Substitutions in an antibody Fv against bacterial ClpS

The antibody covers a largely helical surface of ClpS, the bacterial ATP-dependent Clp protease adapter protein. Methionine, isoleucine, alanine, valine and leucine make much of this surface nonpolar, with charged and polar side chains among them. All structures here are models, and every statement about binding comes from calculation, not from experiment.

Target sequence: MPDNSGAGYQFDEDLSLKTEKKLDEPKMFRVVLHNDHYTTMDFVIEVLMKIFHMPAARAVQVMLDVHKKGVGVCGVYTFDIAVTKVNQVHQMARQREFPLKCSYEEA

Starting antibody: VH: QVQLVQSGAEVKKPGASVKVSCKAFGYTFTDYLMHWVRQAPGQGLEWVGWILIEVGLTRYAQKFQGRVTMTRDTSISTAYMELSRLRSDDTAVYYCARSGVFPGGVLDSWGQGTMVTVSS VL: DIQMTQSPSSVSASVGDRVTIACQASQYIRSYLNWYQQRPGKAPQLLIYKASNLQSGVPSRFSGSGSGTDFTLTINSLQPEDFATYYCQQSYGLNATFGGGTKLEIK

A model of the two together, with the target as the first chain:
Amino acid sequence: MPDNSGAGYQFDEDLSLKTEKKLDEPKMFRVVLHNDHYTTMDFVIEVLMKIFHMPAARAVQVMLDVHKKGVGVCGVYTFDIAVTKVNQVHQMARQREFPLKCSYEEA
Amino acid sequence: QVQLVQSGAEVKKPGASVKVSCKAFGYTFTDYLMHWVRQAPGQGLEWVGWILIEVGLTRYAQKFQGRVTMTRDTSISTAYMELSRLRSDDTAVYYCARSGVFPGGVLDSWGQGTMVTVSS
Amino acid sequence: DIQMTQSPSSVSASVGDRVTIACQASQYIRSYLNWYQQRPGKAPQLLIYKASNLQSGVPSRFSGSGSGTDFTLTINSLQPEDFATYYCQQSYGLNATFGGGTKLEIK
Repeated sequence: MPDNSGAGYQFDEDLSLKTEKKLDEPKMFRVVLHNDHYTTMDFVIEVLMKIFHMPAARAVQVMLDVHKKGVGVCGVYTFDIAVTKVNQVHQMARQREFPLKCSYEEA
Repeated sequence: QVQLVQSGAEVKKPGASVKVSCKAFGYTFTDYLMHWVRQAPGQGLEWVGWILIEVGLTRYAQKFQGRVTMTRDTSISTAYMELSRLRSDDTAVYYCARSGVFPGGVLDSWGQGTMVTVSS
Repeated sequence: DIQMTQSPSSVSASVGDRVTIACQASQYIRSYLNWYQQRPGKAPQLLIYKASNLQSGVPSRFSGSGSGTDFTLTINSLQPEDFATYYCQQSYGLNATFGGGTKLEIK
């Protein structure tokens, strides 16, 4: 049994407080697109508008960041949403045979 | 001071092409979009398309797709619009207008306009 | 494409009047709506951007309001130089579209 707590973890009240605190503050994840030599600029704009719901001007600016800086930030989400967005990007890219890479990282 | 100066009026026959120029002054040409907007006599404004100057990406209104080509020469800060297979209903004043990428699509500076007349 | 419906198509008013011009988008465009003034024989000029922001040098008698699909341009205390045609234009999509225009005539 996990009774071996040199840090004083034997109090039920302490466990209850820690649990309640953690439930209020979910980790957030940054979703990013990565540059490559084959994905067209038009397709990147389409992804940003359709999957990330960006207005056209913001989508063009993020596409330019991908083109010029190698990465572009698409948004910040909870874990489940970030994973969903990454999967949607890859699914859309594979359908068009583009190698576009999307990833998430802790914000 | 931002200024866009367009080439002079053109008179063309049906079936010809026209190329209108727009020279930019007073700002970093490559940081902006250039739009082209036309206005037939007595009519409203009609968007033709834009070019993203830095990379040359274009987008055209569907009715002009296949007949319009937008280009630029960054060494002389000049944008171009070429319209081919002209018809009498292409008679209009053609404006260039710049916008920022962010906030996009706001046409904050306009050229003086270029009258293109297509008549037999 | 996003269609912009502008009303009325023309209006007659006297110097000093308050004039209101409406613009309606065929879909939700947030606040990405701009207003232009075109005096006879001149190029259009930006009046208001992003629904409610006055462009530098535009008199304070001009104001814009609205969001979503319904937008309004208001001119308080109409002046003789305000005799012009006014256009709305959406900047939400990649393809800009203009309203049909409102011609403001002096009685």

Numbering runs sequentially along each chain. Antibody residues are marked HC (heavy chain) or LC (light chain), and unmarked residues belong to ClpS.

In the starting model, HC Leu52, HC Val55 and HC Leu57 of CDR-H2 together cover Met41 and Leu64. Salt bridges join HC Glu54 to Lys68 and HC Arg59 to Asp42. HC Val101 of CDR-H3 rests against Val60, Gln61 and Leu64, while the light chain meets Ile45, Met49, Pro55 and Ala56. Each mutant is built from and compared with the baseline, the best design so far.

The first mutant carries LC Y92F/L94F, and computed binding goes down. In the baseline's CDR-L3, LC Tyr92 makes a backbone hydrogen bond with Ala56, and LC Leu94 lies against Ile45, Met49 and Ala56. The mutant cannot be placed reliably on ClpS. Phenylalanine could keep a backbone bond, so crowding at LC position 94 is plausible, although the two effects cannot be separated.

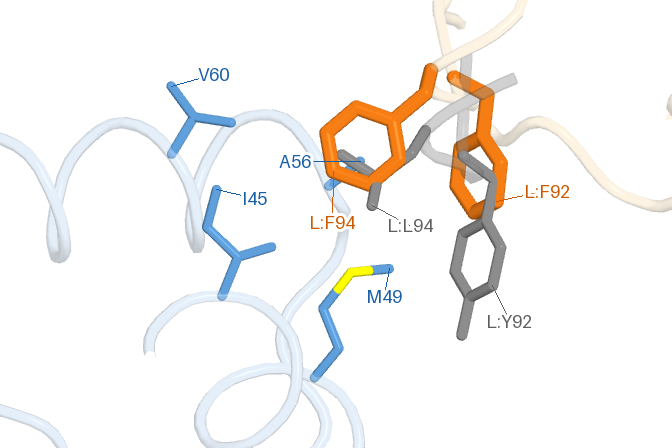
LC Y92F/L94F beside Ile45, Met49, Ala56 and Val60, with old side chains gray, new ones orange and target residues blue. Each close-up shows one of several predicted models, with close polar atoms joined by dashes; some don't hold up in repeat predictions, and the text doesn't count them.

With HC L57D and LC R30K, predicted affinity is lower. HC Leu57 normally contacts Met41, and LC Arg30 of CDR-L1 leans on Pro55. The model is too uncertain to show new contacts. Lysine preserves arginine's charge, whereas aspartate would put a charge against a methionine, which seems the more disruptive change.

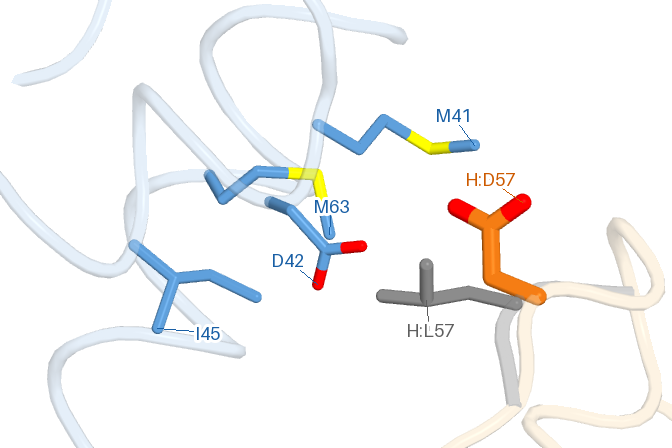
HC L57D laid onto the baseline pose, near Met41, Asp42, Ile45 and Met63.

HC V101L combined with LC R30G/A96L is favored by the calculation. HC Leu101 only grazes Ala57 and the residues that valine rested on. LC Gly30 gives up the Pro55 contact, and LC position 96, in CDR-L3, has no consistent target contact before or after. LC Tyr32 also leaves Pro55, and LC Tyr92 loses its hydrogen bond. These contacts do not explain the gain, and no single substitution can be credited. All three enter the baseline.

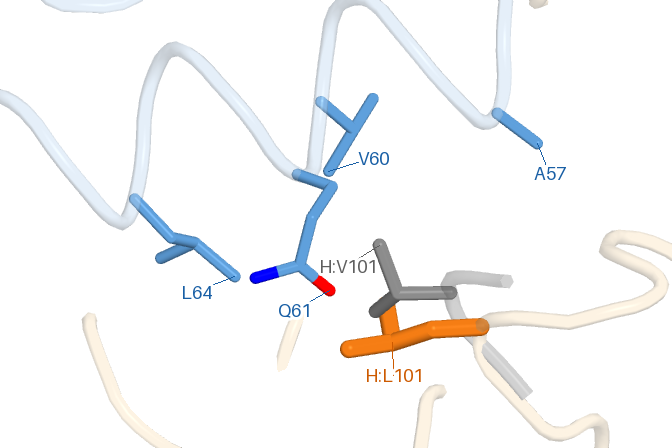
HC V101L with Ala57, Val60, Gln61 and Leu64.

For HC E54W/R59K/L101I, computed binding goes down sharply. Tryptophan cannot replace the salt bridge from HC Glu54 to Lys68, lysine alters the reach of the charge facing Asp42, and isoleucine reshapes a light CDR-H3 contact. No dependable arrangement emerges to show which matters most.

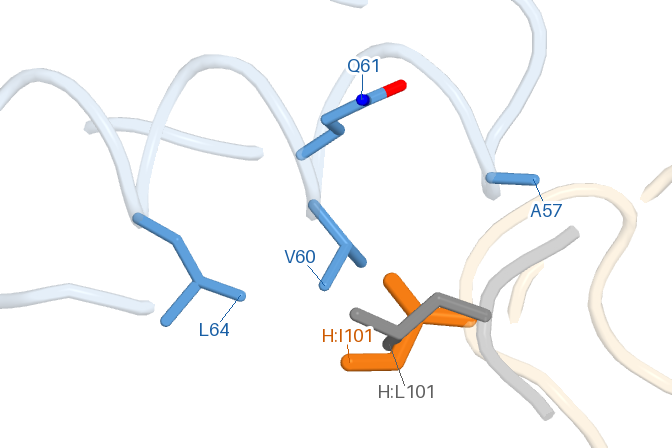
HC L101I with Ala57, Val60, Gln61 and Leu64.

HC Y32H leaves predicted affinity about the same. Neither ring at this CDR-H1 position keeps in contact with ClpS, which probably explains the indifference. The baseline retains tyrosine.

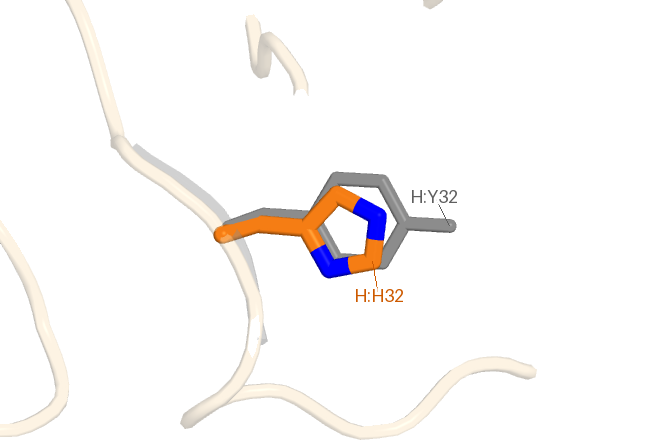
HC Y32H, with no target residue near enough to draw.

With HC G104L, computed binding goes up. Glycine at this CDR-H3 position only brushes Ala57, but leucine settles against both Ala56 and Ala57, and HC Leu101 now presses on Gln61. Small alanine side chains leave room for a larger nonpolar partner, so leucine likely fills unused space. It is carried forward.

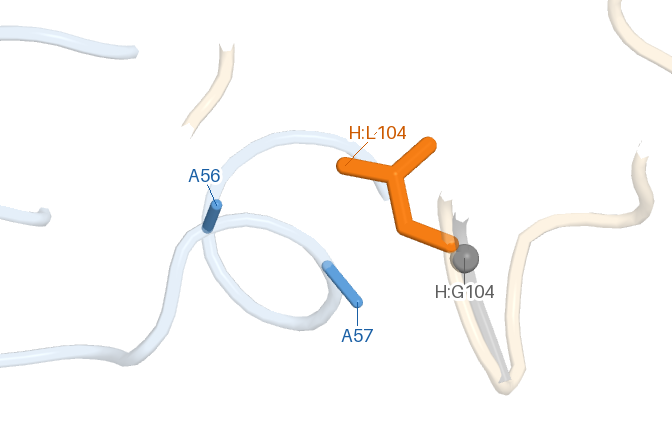
HC G104L beside Ala56 and Ala57.

The pair HC L57Y/L101D is computed to be strongly unfavorable. In the baseline, these leucines cover Met41 and the Ala57, Val60 and Gln61 patch, respectively. The mutant has no trustworthy placement. Burying aspartate beside Val60 may be costly, and tyrosine may fit poorly against Met41.

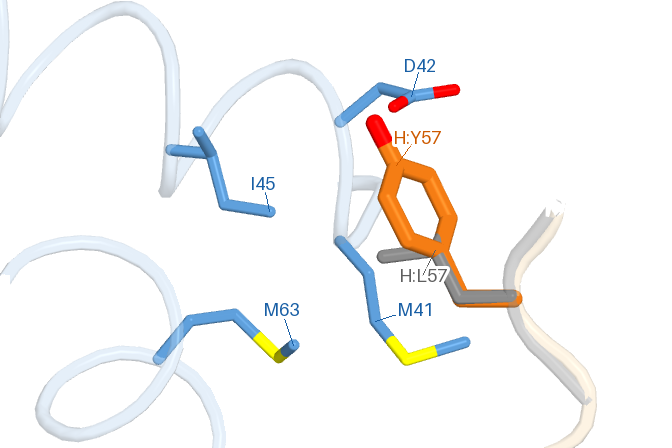
HC L57Y laid onto the baseline pose, near Met41, Asp42, Ile45 and Met63.

HC L52Y together with LC Y92W makes predicted affinity much lower. HC Leu52 sits against Leu64, whereas LC Tyr92 by now only skims Ala56. Both replacements are larger, which suggests crowding, but the mutant's contacts are too uncertain to confirm it.

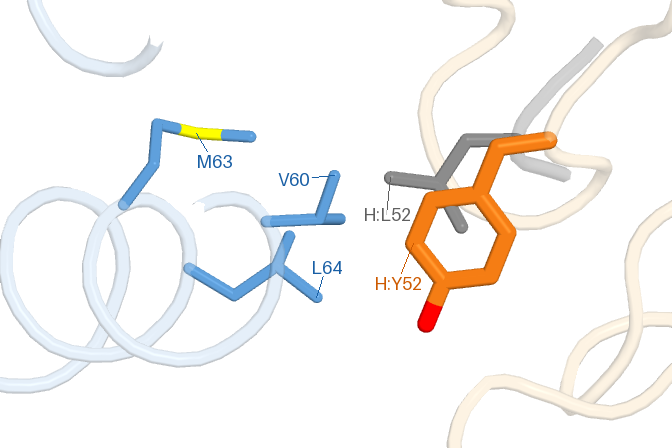
HC L52Y with Val60, Met63 and Leu64.

On its own, HC V55Y is strongly disfavored by the calculation. HC Val55 touches both Met41 and Leu64, and with tyrosine the model finds no convincing fit. A space suited to a short, branched side chain probably cannot hold a long ring with a polar tip.

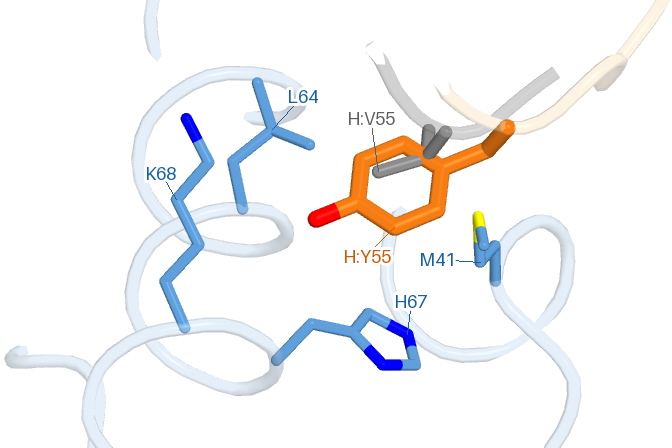
HC V55Y among Met41, Leu64, His67 and Lys68.

Under HC L101Q, computed binding goes down. Leucine lies against Ala57, Val60 and Gln61, while glutamine makes only a glancing contact with Leu64. HC Phe102 also loses Arg58, and HC Leu104 loses Ala56. A polar amide here appears to loosen the neighboring part of CDR-H3 as well.

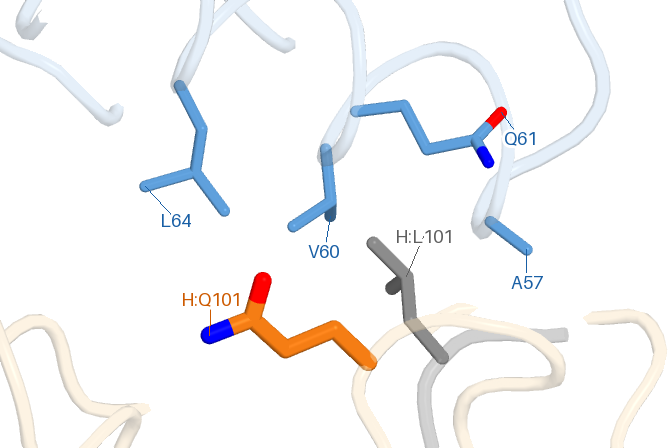
HC L101Q with Ala57, Val60, Gln61 and Leu64.

For HC L101V/F102L, predicted affinity is higher. HC Val101, the starting residue, keeps Val60 and Gln61 but gives up Ala57. HC Leu102 keeps phenylalanine's contacts with Ala57 and Gln61 but not Arg58. The contacts alone do not explain the gain, though two smaller nonpolar side chains may sit more comfortably beside HC Leu104. Both join the baseline, with their separate contributions unknown.

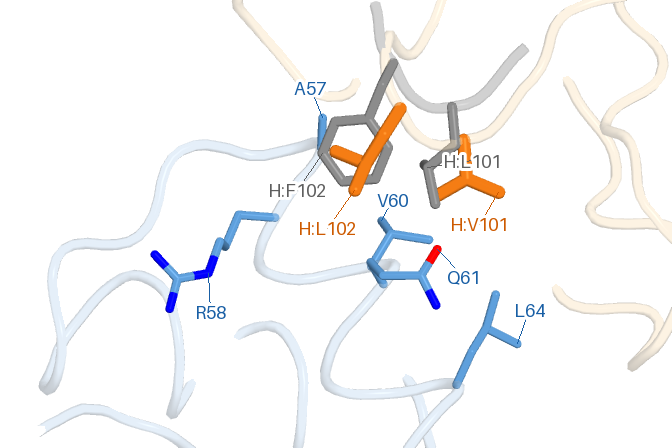
HC L101V/F102L with Ala57, Arg58, Val60, Gln61 and Leu64.

HC E54A with LC Y92N is computed to be highly unfavorable. Alanine loses the salt bridge and scarcely reaches Lys68, while LC Asn92 skims Ala56 much as tyrosine does. A new contact between HC Leu104 and Val60 does not compensate. The missing charge pair is the likeliest cause, although it is not tested alone.

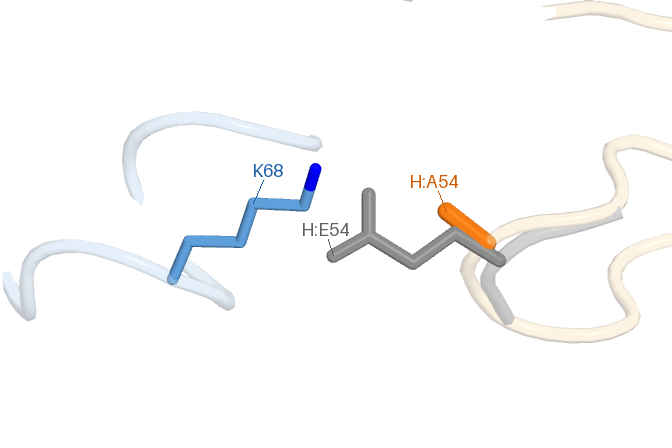
HC E54A beside Lys68.

HC G105N is essentially neutral in the calculation. Although it adjoins HC Leu104, this position makes no lasting contact with ClpS as either glycine or asparagine. Glycine stays.

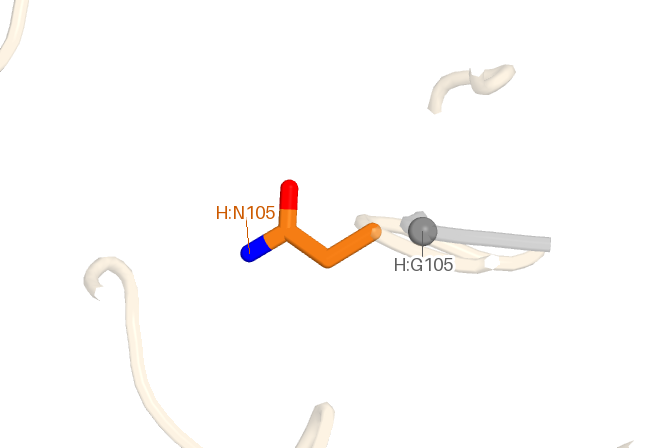
HC G105N, with no target residue near enough to draw.

With HC L57M/L102W/L104G, computed binding goes down steeply. HC Met57 contacts Asp42 and Ile45 in place of Met41, and HC Gly104 loses Ala56 and hardly meets Ala57. HC Trp102 adds Arg58 and HC Val101 regains Leu64, so added contacts do not guarantee a gain. Removing HC Leu104 reverses an earlier favorable step and probably accounts for part of the loss.

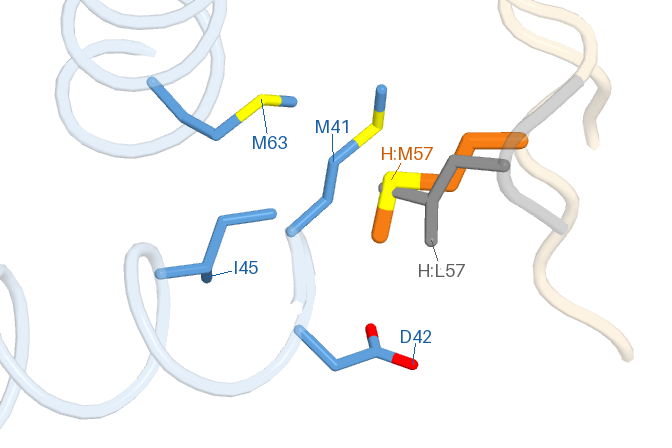
HC L57M with Met41, Asp42, Ile45 and Met63.

LC L94Q gives much lower predicted affinity. Leucine covers the nonpolar cluster of Ile45, Met49 and Ala56. With glutamine, the antibody sits differently on ClpS, and the new residue contacts Met41 and hydrogen-bonds to His67. That bond apparently cannot repay the loss of the original fit, and leucine is retained.

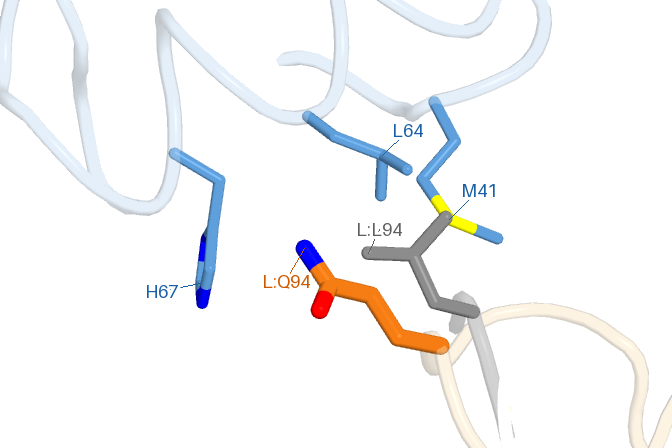
LC L94Q near Met41, Leu64 and His67, with the baseline antibody laid onto the mutant's pose.

The best design overall is the baseline reached with HC L101V/F102L. It differs from the start by HC F102L/G104L and LC R30G/A96L, since HC position 101 has returned to valine. Its predicted affinity is much higher than the starting antibody's, and its interface is modelled with moderate confidence.

Final antibody: VH: QVQLVQSGAEVKKPGASVKVSCKAFGYTFTDYLMHWVRQAPGQGLEWVGWILIEVGLTRYAQKFQGRVTMTRDTSISTAYMELSRLRSDDTAVYYCARSGVLPLGVLDSWGQGTMVTVSS VL: DIQMTQSPSSVSASVGDRVTIACQASQYIGSYLNWYQQRPGKAPQLLIYKASNLQSGVPSRFSGSGSGTDFTLTINSLQPEDFATYYCQQSYGLNLTFGGGTKLEIK

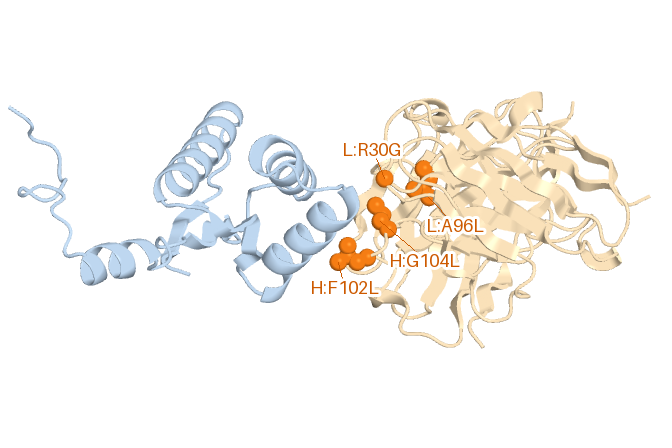
The final complex, with ClpS pale blue, the antibody pale orange and side chains that differ from the start as orange spheres.

The predictions favor a binder that meets these helices with branched aliphatic side chains. HC Leu52, HC Val55 and HC Leu57 cover Met41 and Leu64. HC Val101, HC Leu102 and HC Leu104 cover Ala56, Ala57, Val60 and Gln61, and LC Leu94 fits against Ile45, Met49 and Ala56. Complementary charges complete the interface, with HC Glu54 facing Lys68 and HC Arg59 facing Asp42.

The clearest things to avoid, each disfavored as a single substitution, are tyrosine at HC position 55 and glutamine at HC position 101 or LC position 94. Combined mutants also argue, less directly, against removing HC Glu54, putting aspartate on the nonpolar patches, or replacing the contacting leucines with aromatic rings. The calculation favors added nonpolar bulk where there appears to be room, as beside Ala56 and Ala57, and compact side chains where the surfaces already meet.